# Design review: a minibinder for the Thiomicrorhabdus acyl-CoA-binding protein

Target, the acyl-CoA-binding protein from Thiomicrorhabdus: MSTPEPQNLSEALELYNDLYALTSQTQGFPYAEECLLSALYRQATIGDCIGSRPSRKEYFERHKFDVWHELKGMPQEDAEVLFIQELMRVNQELTQTIETTAA

Starting design, an 81-residue minibinder: SSNLRVRFRTLSGEERIFTAEEFADYVEANPDDEDAKELLQELILIFTEGDEEQREQLAKMSAKSLVDAFRYHLADYEAEQ

Predicted starting complex, target first:
């Protein structure tokens, strides 16, 4: 079973917010996946990485920033496509886990 | 590659010395080992100079998320040493 693929960034963000809310009821949104999705979203909306690297103590924001920095040069249109693709992969993993425990 | 070594008593009761990757693999494979997750949290706090606020955030994470954070922040920490 698959959720309809979002056709644009706005629809994708709605799905992301739904997944975020769903996972907040358990152990939160998966860490590495959030870092990548955050970076792709920023690349798609802002473009290349700007601003100062967060401190080590800001470990989560620092990791998100570093992944965004690695995307430097990626066209915003490509980042949007990759954001949607990664989001669908995460959605499938999260819903697949639920389905296996329900059987 | 990291020079970190972790001495830890596993769920079987056997004490081992793990490489960083071996310990990360152990925690991921044994998400019910709360002592292992706690040690991983402590290591992350060392690498990030975190305090109680960060400890509370890490305590809410799954084993998989802790492992992903550990691998990254160990590498980041060692690159600056």
């Amino acid at each position: 079973m698959s959720t309809p693929e979002p056709q644009n960034l706005s629809e994708a963000l709605e799905l992301y917010n739904d997944l975020y809310a769903l996972t907040s009821q358990t152990q939160g949104f998966p860490y590495a996946e959030e870092c990548l999705l955050s970076a792709l979203y920023r690349q798609a909306t802002i473009g290349d990485c700007i601003g100062s690297r967060p401190s080590r103590k800001e470990y989560f924001e620092r990791h998100k920033f570093d992944v965004w920095h690695e995307l430097k040069g990626m066209p915003q249109e490509d980042a949007e496509v990759l954001f949607i693709q990664e989001l669908m992969r995460v959605n499938q993993e999260l819903t697949q886990t639920i389905e296996t425990t329900a059987a | 590659s990291s020079n970190l070594r972790v001495r830890f008593r596993t769920l079987s009761g056997e004490e081992r010395i793990f490489t960083a990757e071996e310990f990360a693999d152990y925690v991921e494979a044994n998400p019910d080992d709360e002592d292992a997750k706690e040690l991983l949290q402590e290591l992350i706090l060392i690498f990030t100079e975190g305090d109680e606020e960060q400890r509370e955030q890490l305590a809410k994470m799954s084993a998989k998320s802790l492992v992903d954070a550990f691998r990254y922040h160990l590498a980041d920490y060692e690159a600056e040493q």

The site spans the target's helical residues Tyr31, Ala32, Glu33, Tyr59, Arg62, His63 and Asp66, and its loop residues Gln27, Phe29, Pro30, Arg53, Arg56 and Lys57. The binder meets it with helices 2, 3 and 4 and the loops between them.

All structures and binding effects here are predicted by computer, not measured in a laboratory. Each variant is compared with the baseline, the best design so far, and all mutations are in the binder.

## 1. F47M and D51M

This pair is expected to hurt binding. Position 47, in helix 2, only grazes the target's Arg56 with either side chain. The loop residue Asp51 forms a salt bridge with the target's Lys57, whereas neutral methionine finds no lasting partner, and the binder's Gln54 also loses that lysine. The missing charge pair is a plausible cause.

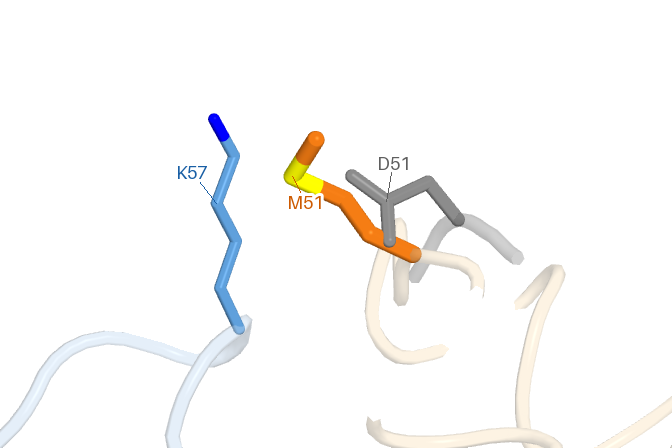
D51M near Lys57, with the old side chain in gray, the new one in orange and the target's residues in blue. The close-ups each come from a single predicted structure, whose polar contacts are dashed; only those that persist from model to model count as bonds in the text.

## 2. Q54L and E80D

Together these are expected to hurt. In helix 3, Leu54 keeps the glutamine's contact with the target's Tyr59 but leaves Lys57. In helix 4, Glu80 pairs with the target's Arg53, Arg56 and Arg62, while the shorter aspartate reaches only Arg56. The binder's Asp51 loses its salt bridge, and Leu58 and Met61 come off Tyr59, suggesting that leucine unsettles the nearby packing.

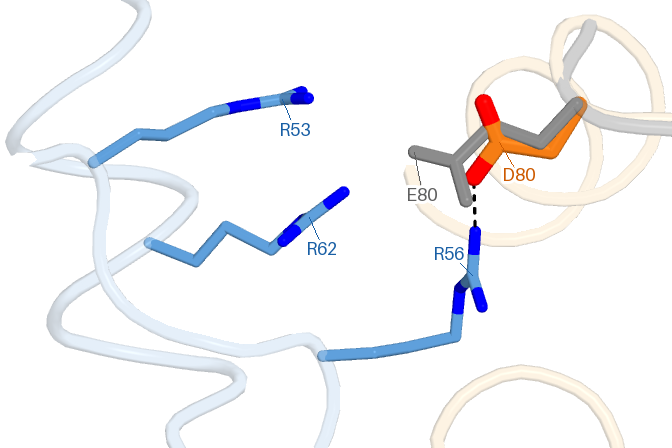
E80D with the target's Arg53, Arg56 and Arg62.

## 3. A69I and D76Y

These helix 4 mutations are expected to hurt badly, and no reliable binding arrangement emerges. In the baseline, Ala69 lies against the target's Tyr31, and Asp76 pairs with its Arg53 and Arg62. Isoleucine may be too bulky for the first spot, and tyrosine removes the charge from the second.

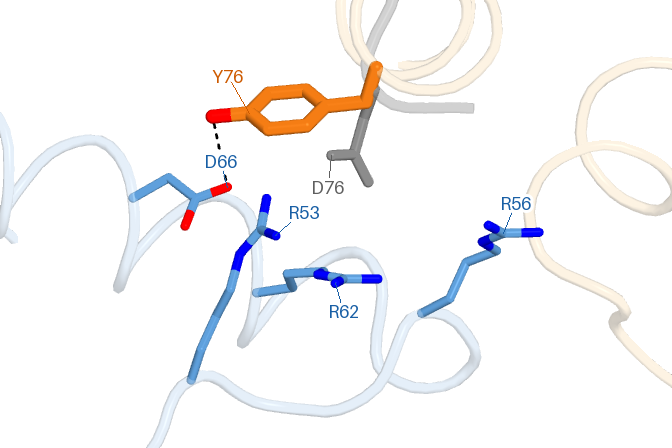
D76Y with the target's Arg53, Arg56, Arg62 and Asp66.

## 4. E49D and Q57E

This variant is expected to help, and it becomes the baseline. Loop position 49 gives up a salt bridge with the target's Arg56 for a faint contact with Lys57. In helix 3, Glu57 keeps the glutamine's hydrogen bond to the target's Tyr59. A carboxylate may accept that bond more strongly, but the contacts alone do not explain the gain.

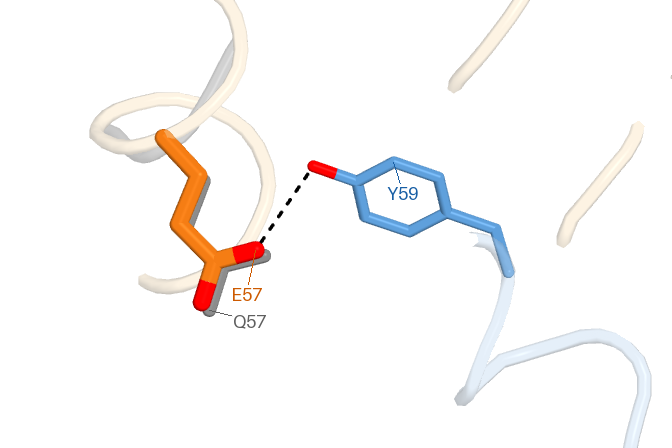
Q57E beside the target's Tyr59.

## 5. T48D and D76Q

The pair is expected to hurt severely, leaving the binder's placement uncertain. Thr48, at the end of helix 2, rests on the target's Tyr59 and makes a backbone-to-backbone hydrogen bond with Lys57. Aspartate would put a charge against the ring, while Gln76 cannot replace the aspartate's salt bridges to the target's Arg53 and Arg62. Either could be responsible.

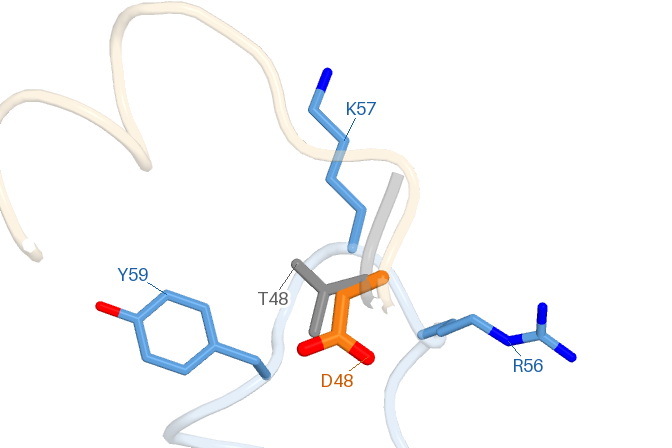
T48D with the target's Arg56, Lys57 and Tyr59.

## 6. Q54L and E80Y

Here the mutations are expected to hurt a great deal. Tyr80 only brushes the target's Arg56 and Arg62, where the baseline's glutamate pairs with Arg53 and Arg62. Leu54 again keeps Tyr59 and leaves Lys57. As in variant 2, the binder's Asp51 and Leu58 lose their partners, which points to the shared leucine, and Met61 now comes off the target's Tyr31.

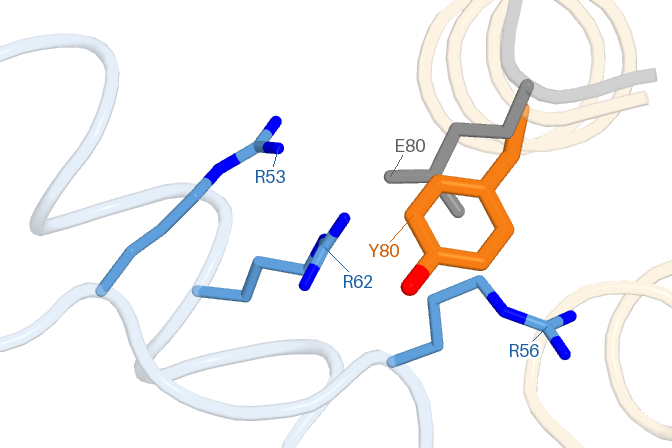
E80Y with the target's Arg53, Arg56 and Arg62.

## 7. L58E and E80K

This combination is expected to hurt heavily, and the complex cannot be modelled with confidence. Glutamate replaces a hydrophobic helix 3 side chain that sits against the target's Tyr59. Lysine reverses the charge facing the target's Arg53 and Arg62, probably turning attraction into repulsion.

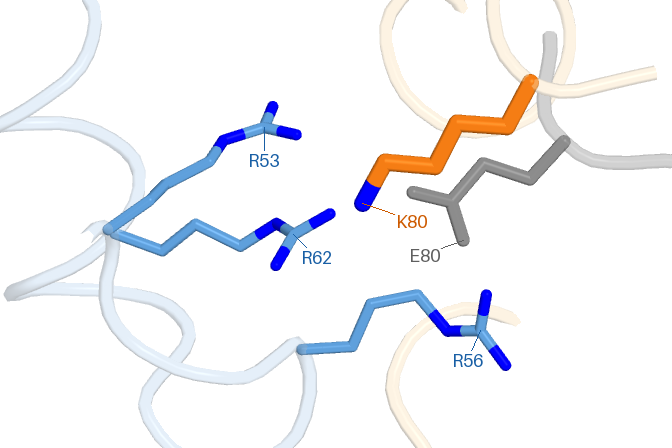
E80K with the target's Arg53, Arg56 and Arg62, the variant overlaid on the earlier design's pose.

## 8. Q54Y and S62D

These are expected to hurt greatly, with no dependable pose. Gln54 fits against the target's Lys57 and Tyr59, where an aromatic ring may lack room. The loop residue Ser62 touches the target's Gln27, and aspartate adds both size and charge there. The two effects cannot be separated.

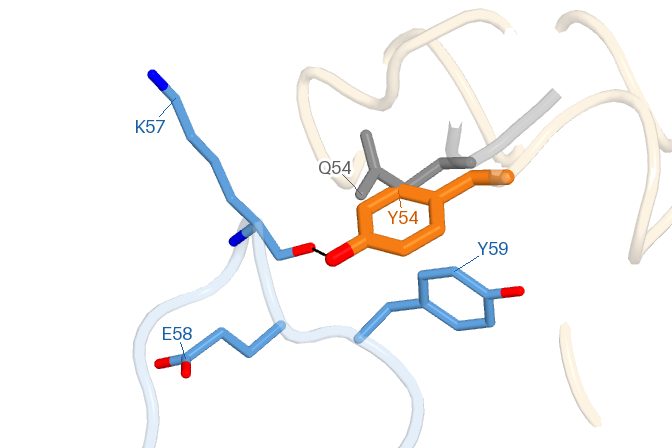
Q54Y with the target's Lys57, Glu58 and Tyr59.

## 9. K64R and D68E

This helix 4 pair is expected to hurt sharply. Arg64 keeps the lysine's salt bridge to the target's Glu33 and adds one to Glu93. Glu68 stays against the target's Ala32 and gains a hydrogen bond to its backbone, while remaining close to the like charge of Glu33. The contacts do not explain the loss, a reminder that extra polar interactions need not improve a design.

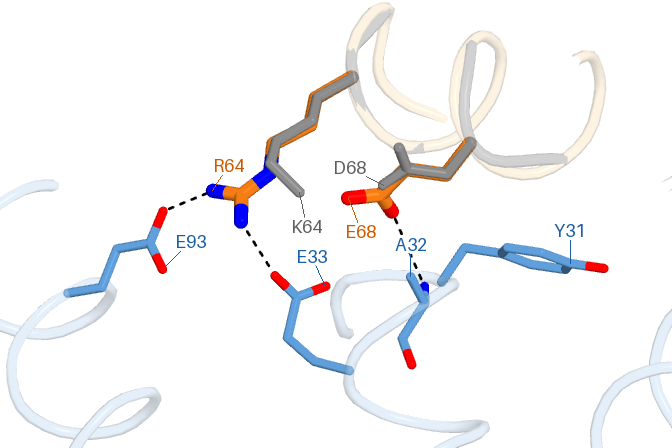
D68E and K64R with the target's Tyr31, Ala32, Glu33 and Glu93.

## 10. Q54V and E80D

The two are expected to help, and both enter the baseline. Val54 contacts the target's Tyr59 but not Lys57, and Asp80 keeps Arg62 while releasing Arg53. The salt bridge to the target's Lys57 passes from the binder's Asp51 to Asp49.

Variant 2 also carries E80D, but with Leu54, and there the binder's Leu58 and Met61 leave Tyr59. Compact valine may fit without displacing its neighbors, although the baselines differ too, so the comparison does not isolate it.

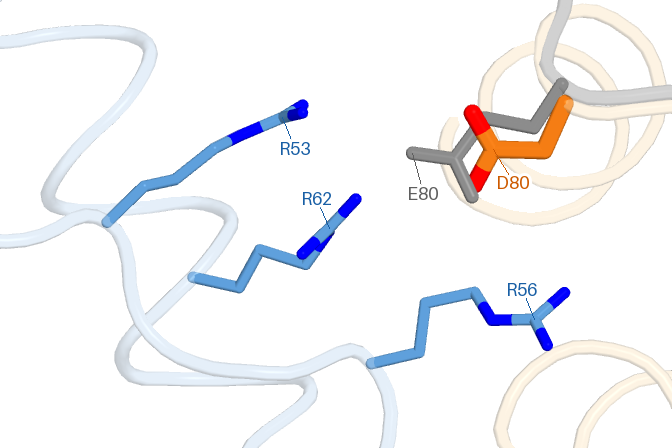
E80D with the target's Arg53, Arg56 and Arg62.

## 11. T48S and E57V

This variant is expected to hurt considerably. Ser48 loses the threonine's packing on the target's Tyr59 and its backbone hydrogen bond to Lys57, and Val57 cannot hydrogen-bond to the Tyr59 hydroxyl. The binder's Asp49 salt bridge, Met61 contact with Tyr59 and His73 bond to the Tyr59 backbone also go. The contacts around this tyrosine appear to support one another.

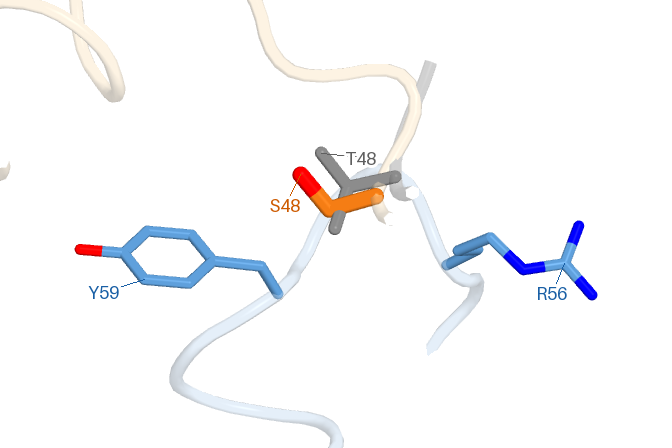
T48S with the target's Arg56 and Tyr59.

## 12. S62G and Q81Y

The change is expected to hurt. Without a side chain, Gly62 hardly reaches the target's Gln27, and it may make the loop more flexible. At the binder's C-terminus, Tyr81 merely trades a glancing contact with the target's Arg56 for one with Arg53, so position 62 seems the likelier cause.

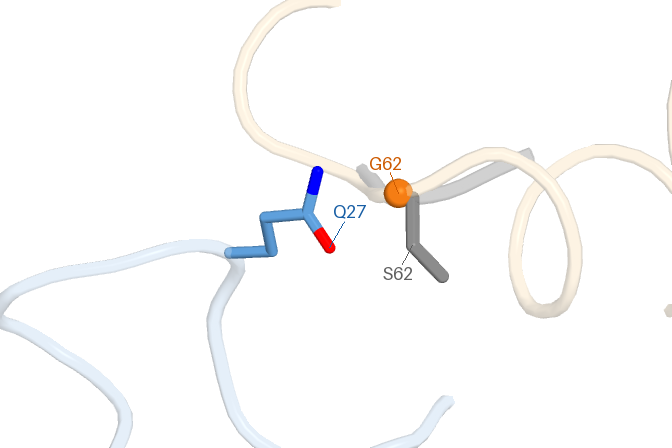
S62G beside the target's Gln27.

## 13. K60I and A69G

These mutations are expected to hurt substantially. Position 60, in helix 3, skims the target's Gln27 before and after. Gly69 lacks the methyl group that meets the target's Tyr31. The binder's Ser65 also stops packing on that ring, and His73 loses its bond to the Tyr59 backbone. Glycine may both leave a gap and loosen helix 4.

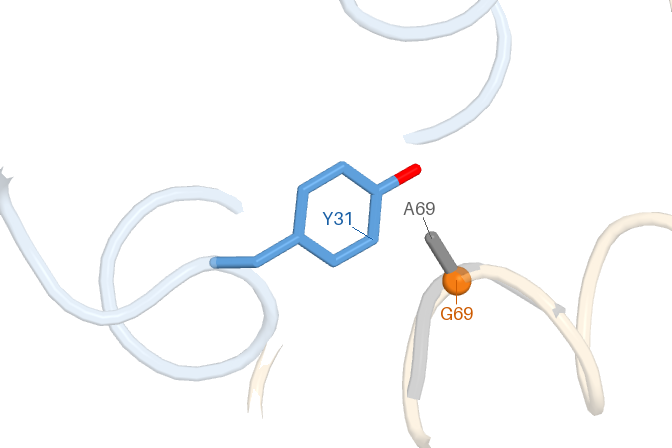
A69G beside the target's Tyr31.

## 14. D49G and V54D

This pair is expected to hurt markedly. Gly49 gives up the salt bridge and packing with the target's Lys57. Asp54 still touches the target's Tyr59, but sets a charge where valine offers a hydrophobic surface. A new contact between the binder's Asp80 and the target's Arg56 apparently does not compensate.

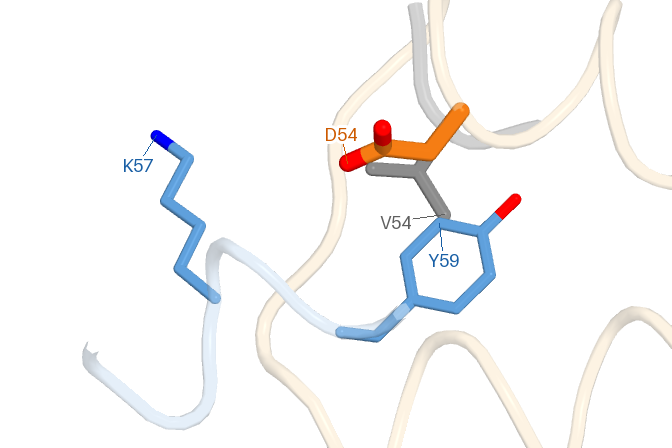
V54D with the target's Lys57 and Tyr59.

## 15. L58V and A69G

Together they are expected to hurt badly. The smaller Val58 scarcely reaches the target's Tyr59, and Gly69 scarcely reaches Tyr31, although the binder's Glu57 moves against Tyr59. The binder's Ser65 and His73 lose the same contacts as in variant 13, which suggests that those losses follow the glycine.

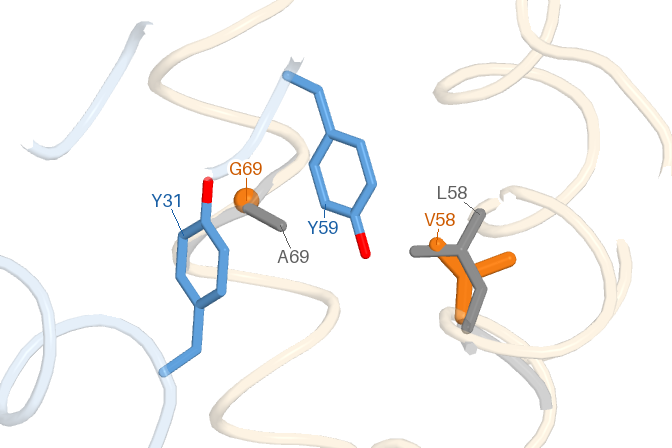
L58V and A69G with the target's Tyr31 and Tyr59.

## 16. F47D and M61I

The variant is expected to hurt severely and has no convincing pose. The loop residue Met61 spans the target's Tyr31 and Tyr59, a reach that shorter, branched isoleucine may not match. Phe47 has little contact with the target, only brushing Arg56, but aspartate there could disturb the binder's own fold.

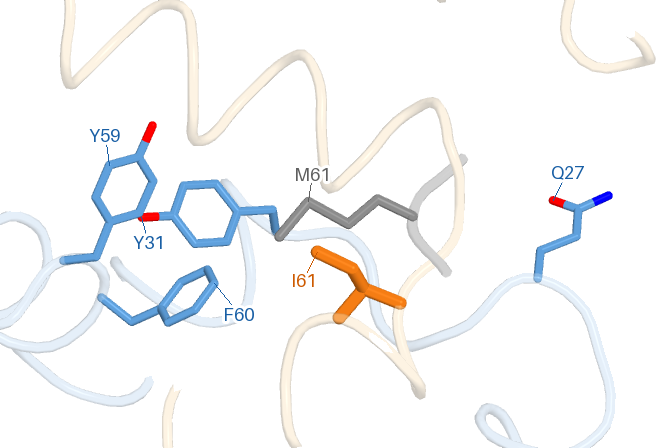
M61I with the target's Gln27, Tyr31, Tyr59 and Phe60.

## 17. D49E and Y72E

These are expected to hurt, and the binder adopts a different pose. Tyr72, in helix 4, lies against the target's His63 and Asp66 and hydrogen-bonds to Asp66. Glu72 has no persistent contact, perhaps because Asp66 repels it. Position 49 loses its salt bridge to the target's Lys57 and only grazes Ser52 and Arg53.

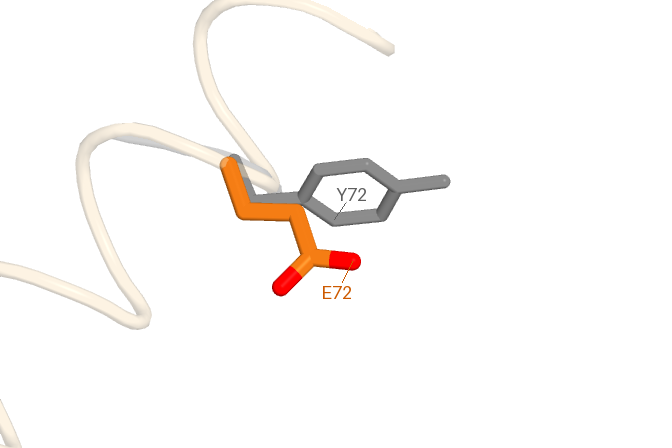
Y72E, with the old binder overlaid on the new pose and no target residue close enough to be drawn.

## 18. F47D and M61Q

This combination is expected to hurt greatly, again without a trustworthy pose. Glutamine is about as long as methionine, but its polar amide probably suits the target's Tyr31 and Tyr59 rings less well. Because variant 16 also carries F47D, the aspartate in helix 2 could account for both results.

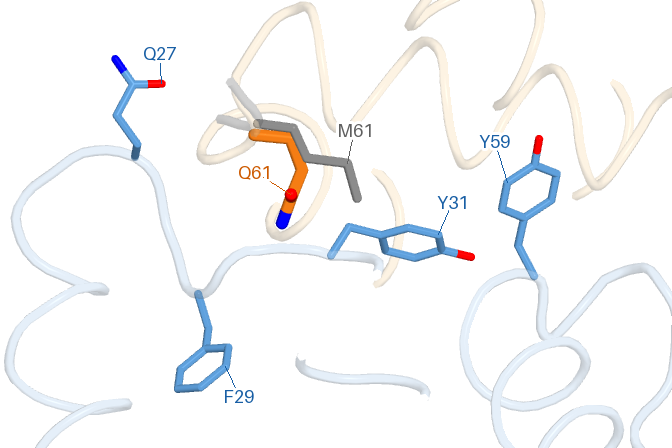
M61Q with the target's Gln27, Phe29, Tyr31 and Tyr59.

## 19. L40M and T48V

These helix 2 mutations are expected to help, and they join the baseline. Position 40 has no lasting target contact either way. Val48 keeps the backbone hydrogen bond to the target's Lys57 and the packing on Tyr59. Swapping threonine's hydroxyl for a methyl may suit the ring better, but the contacts are unchanged and Met40 could contribute indirectly.

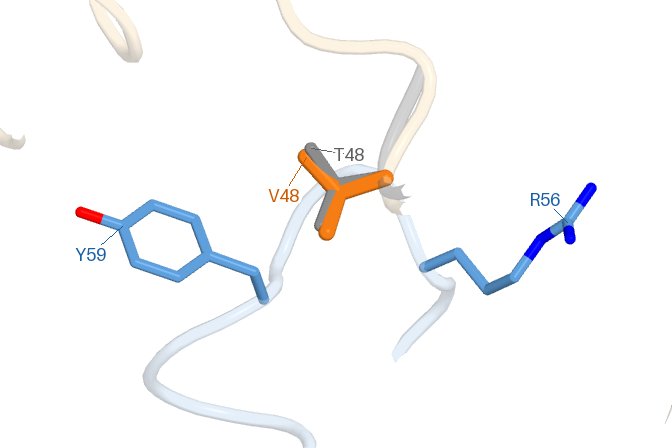
T48V with the target's Arg56 and Tyr59.

## The final design

Variant 19 is the best overall, carrying L40M, T48V, E49D, Q54V, Q57E and E80D. It is predicted to bind far better than the starting design, and its interface is modelled with confidence.

Final sequence: SSNLRVRFRTLSGEERIFTAEEFADYVEANPDDEDAKELMQELILIFVDGDEEVREELAKMSAKSLVDAFRYHLADYEADQ

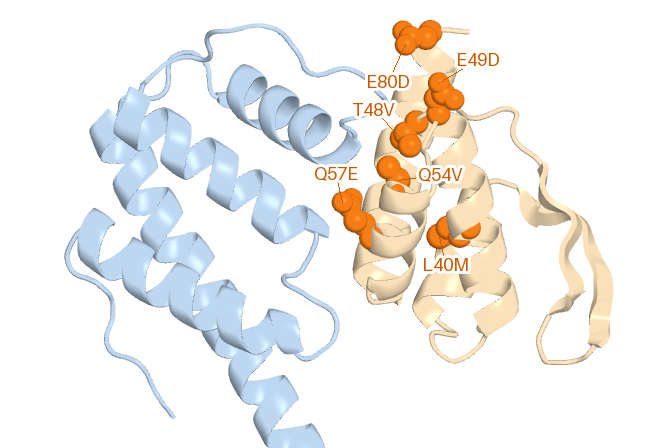
The final complex, with the target in pale blue, the binder in pale orange and the side chains that differ from the start as orange spheres.

## What this target wants from a binder

The predictions favor close packing around the target's Tyr59 and Tyr31. Tyr59 takes compact, branched side chains at binder positions 48 and 54, leucine at 58 and a hydrogen-bond acceptor, here glutamate, at 57. Tyr31 takes the small Ser65 and Ala69. The binder's Met61 and His73 engage both tyrosines, through packing and hydrogen bonds.

Around this core, the predictions favor acids facing the target's basic residues: Asp49 at Lys57, and Asp76 at Arg53 and Arg62. An acid is also favored at 80, although Asp80 is not among the final design's firm contacts. The binder's Tyr72 covers the target's His63 and Asp66, its Ser62 meets Gln27, and its Asp68 meets Ala32.

The predictions argue against acids at 47, 48, 54, 58 and 72, leucine or tyrosine at 54, glycine or isoleucine at 69, loss of the negative charge at 76 or 80, and the K64R and D68E combination. Since every mutation comes paired with another, each preference remains an inference.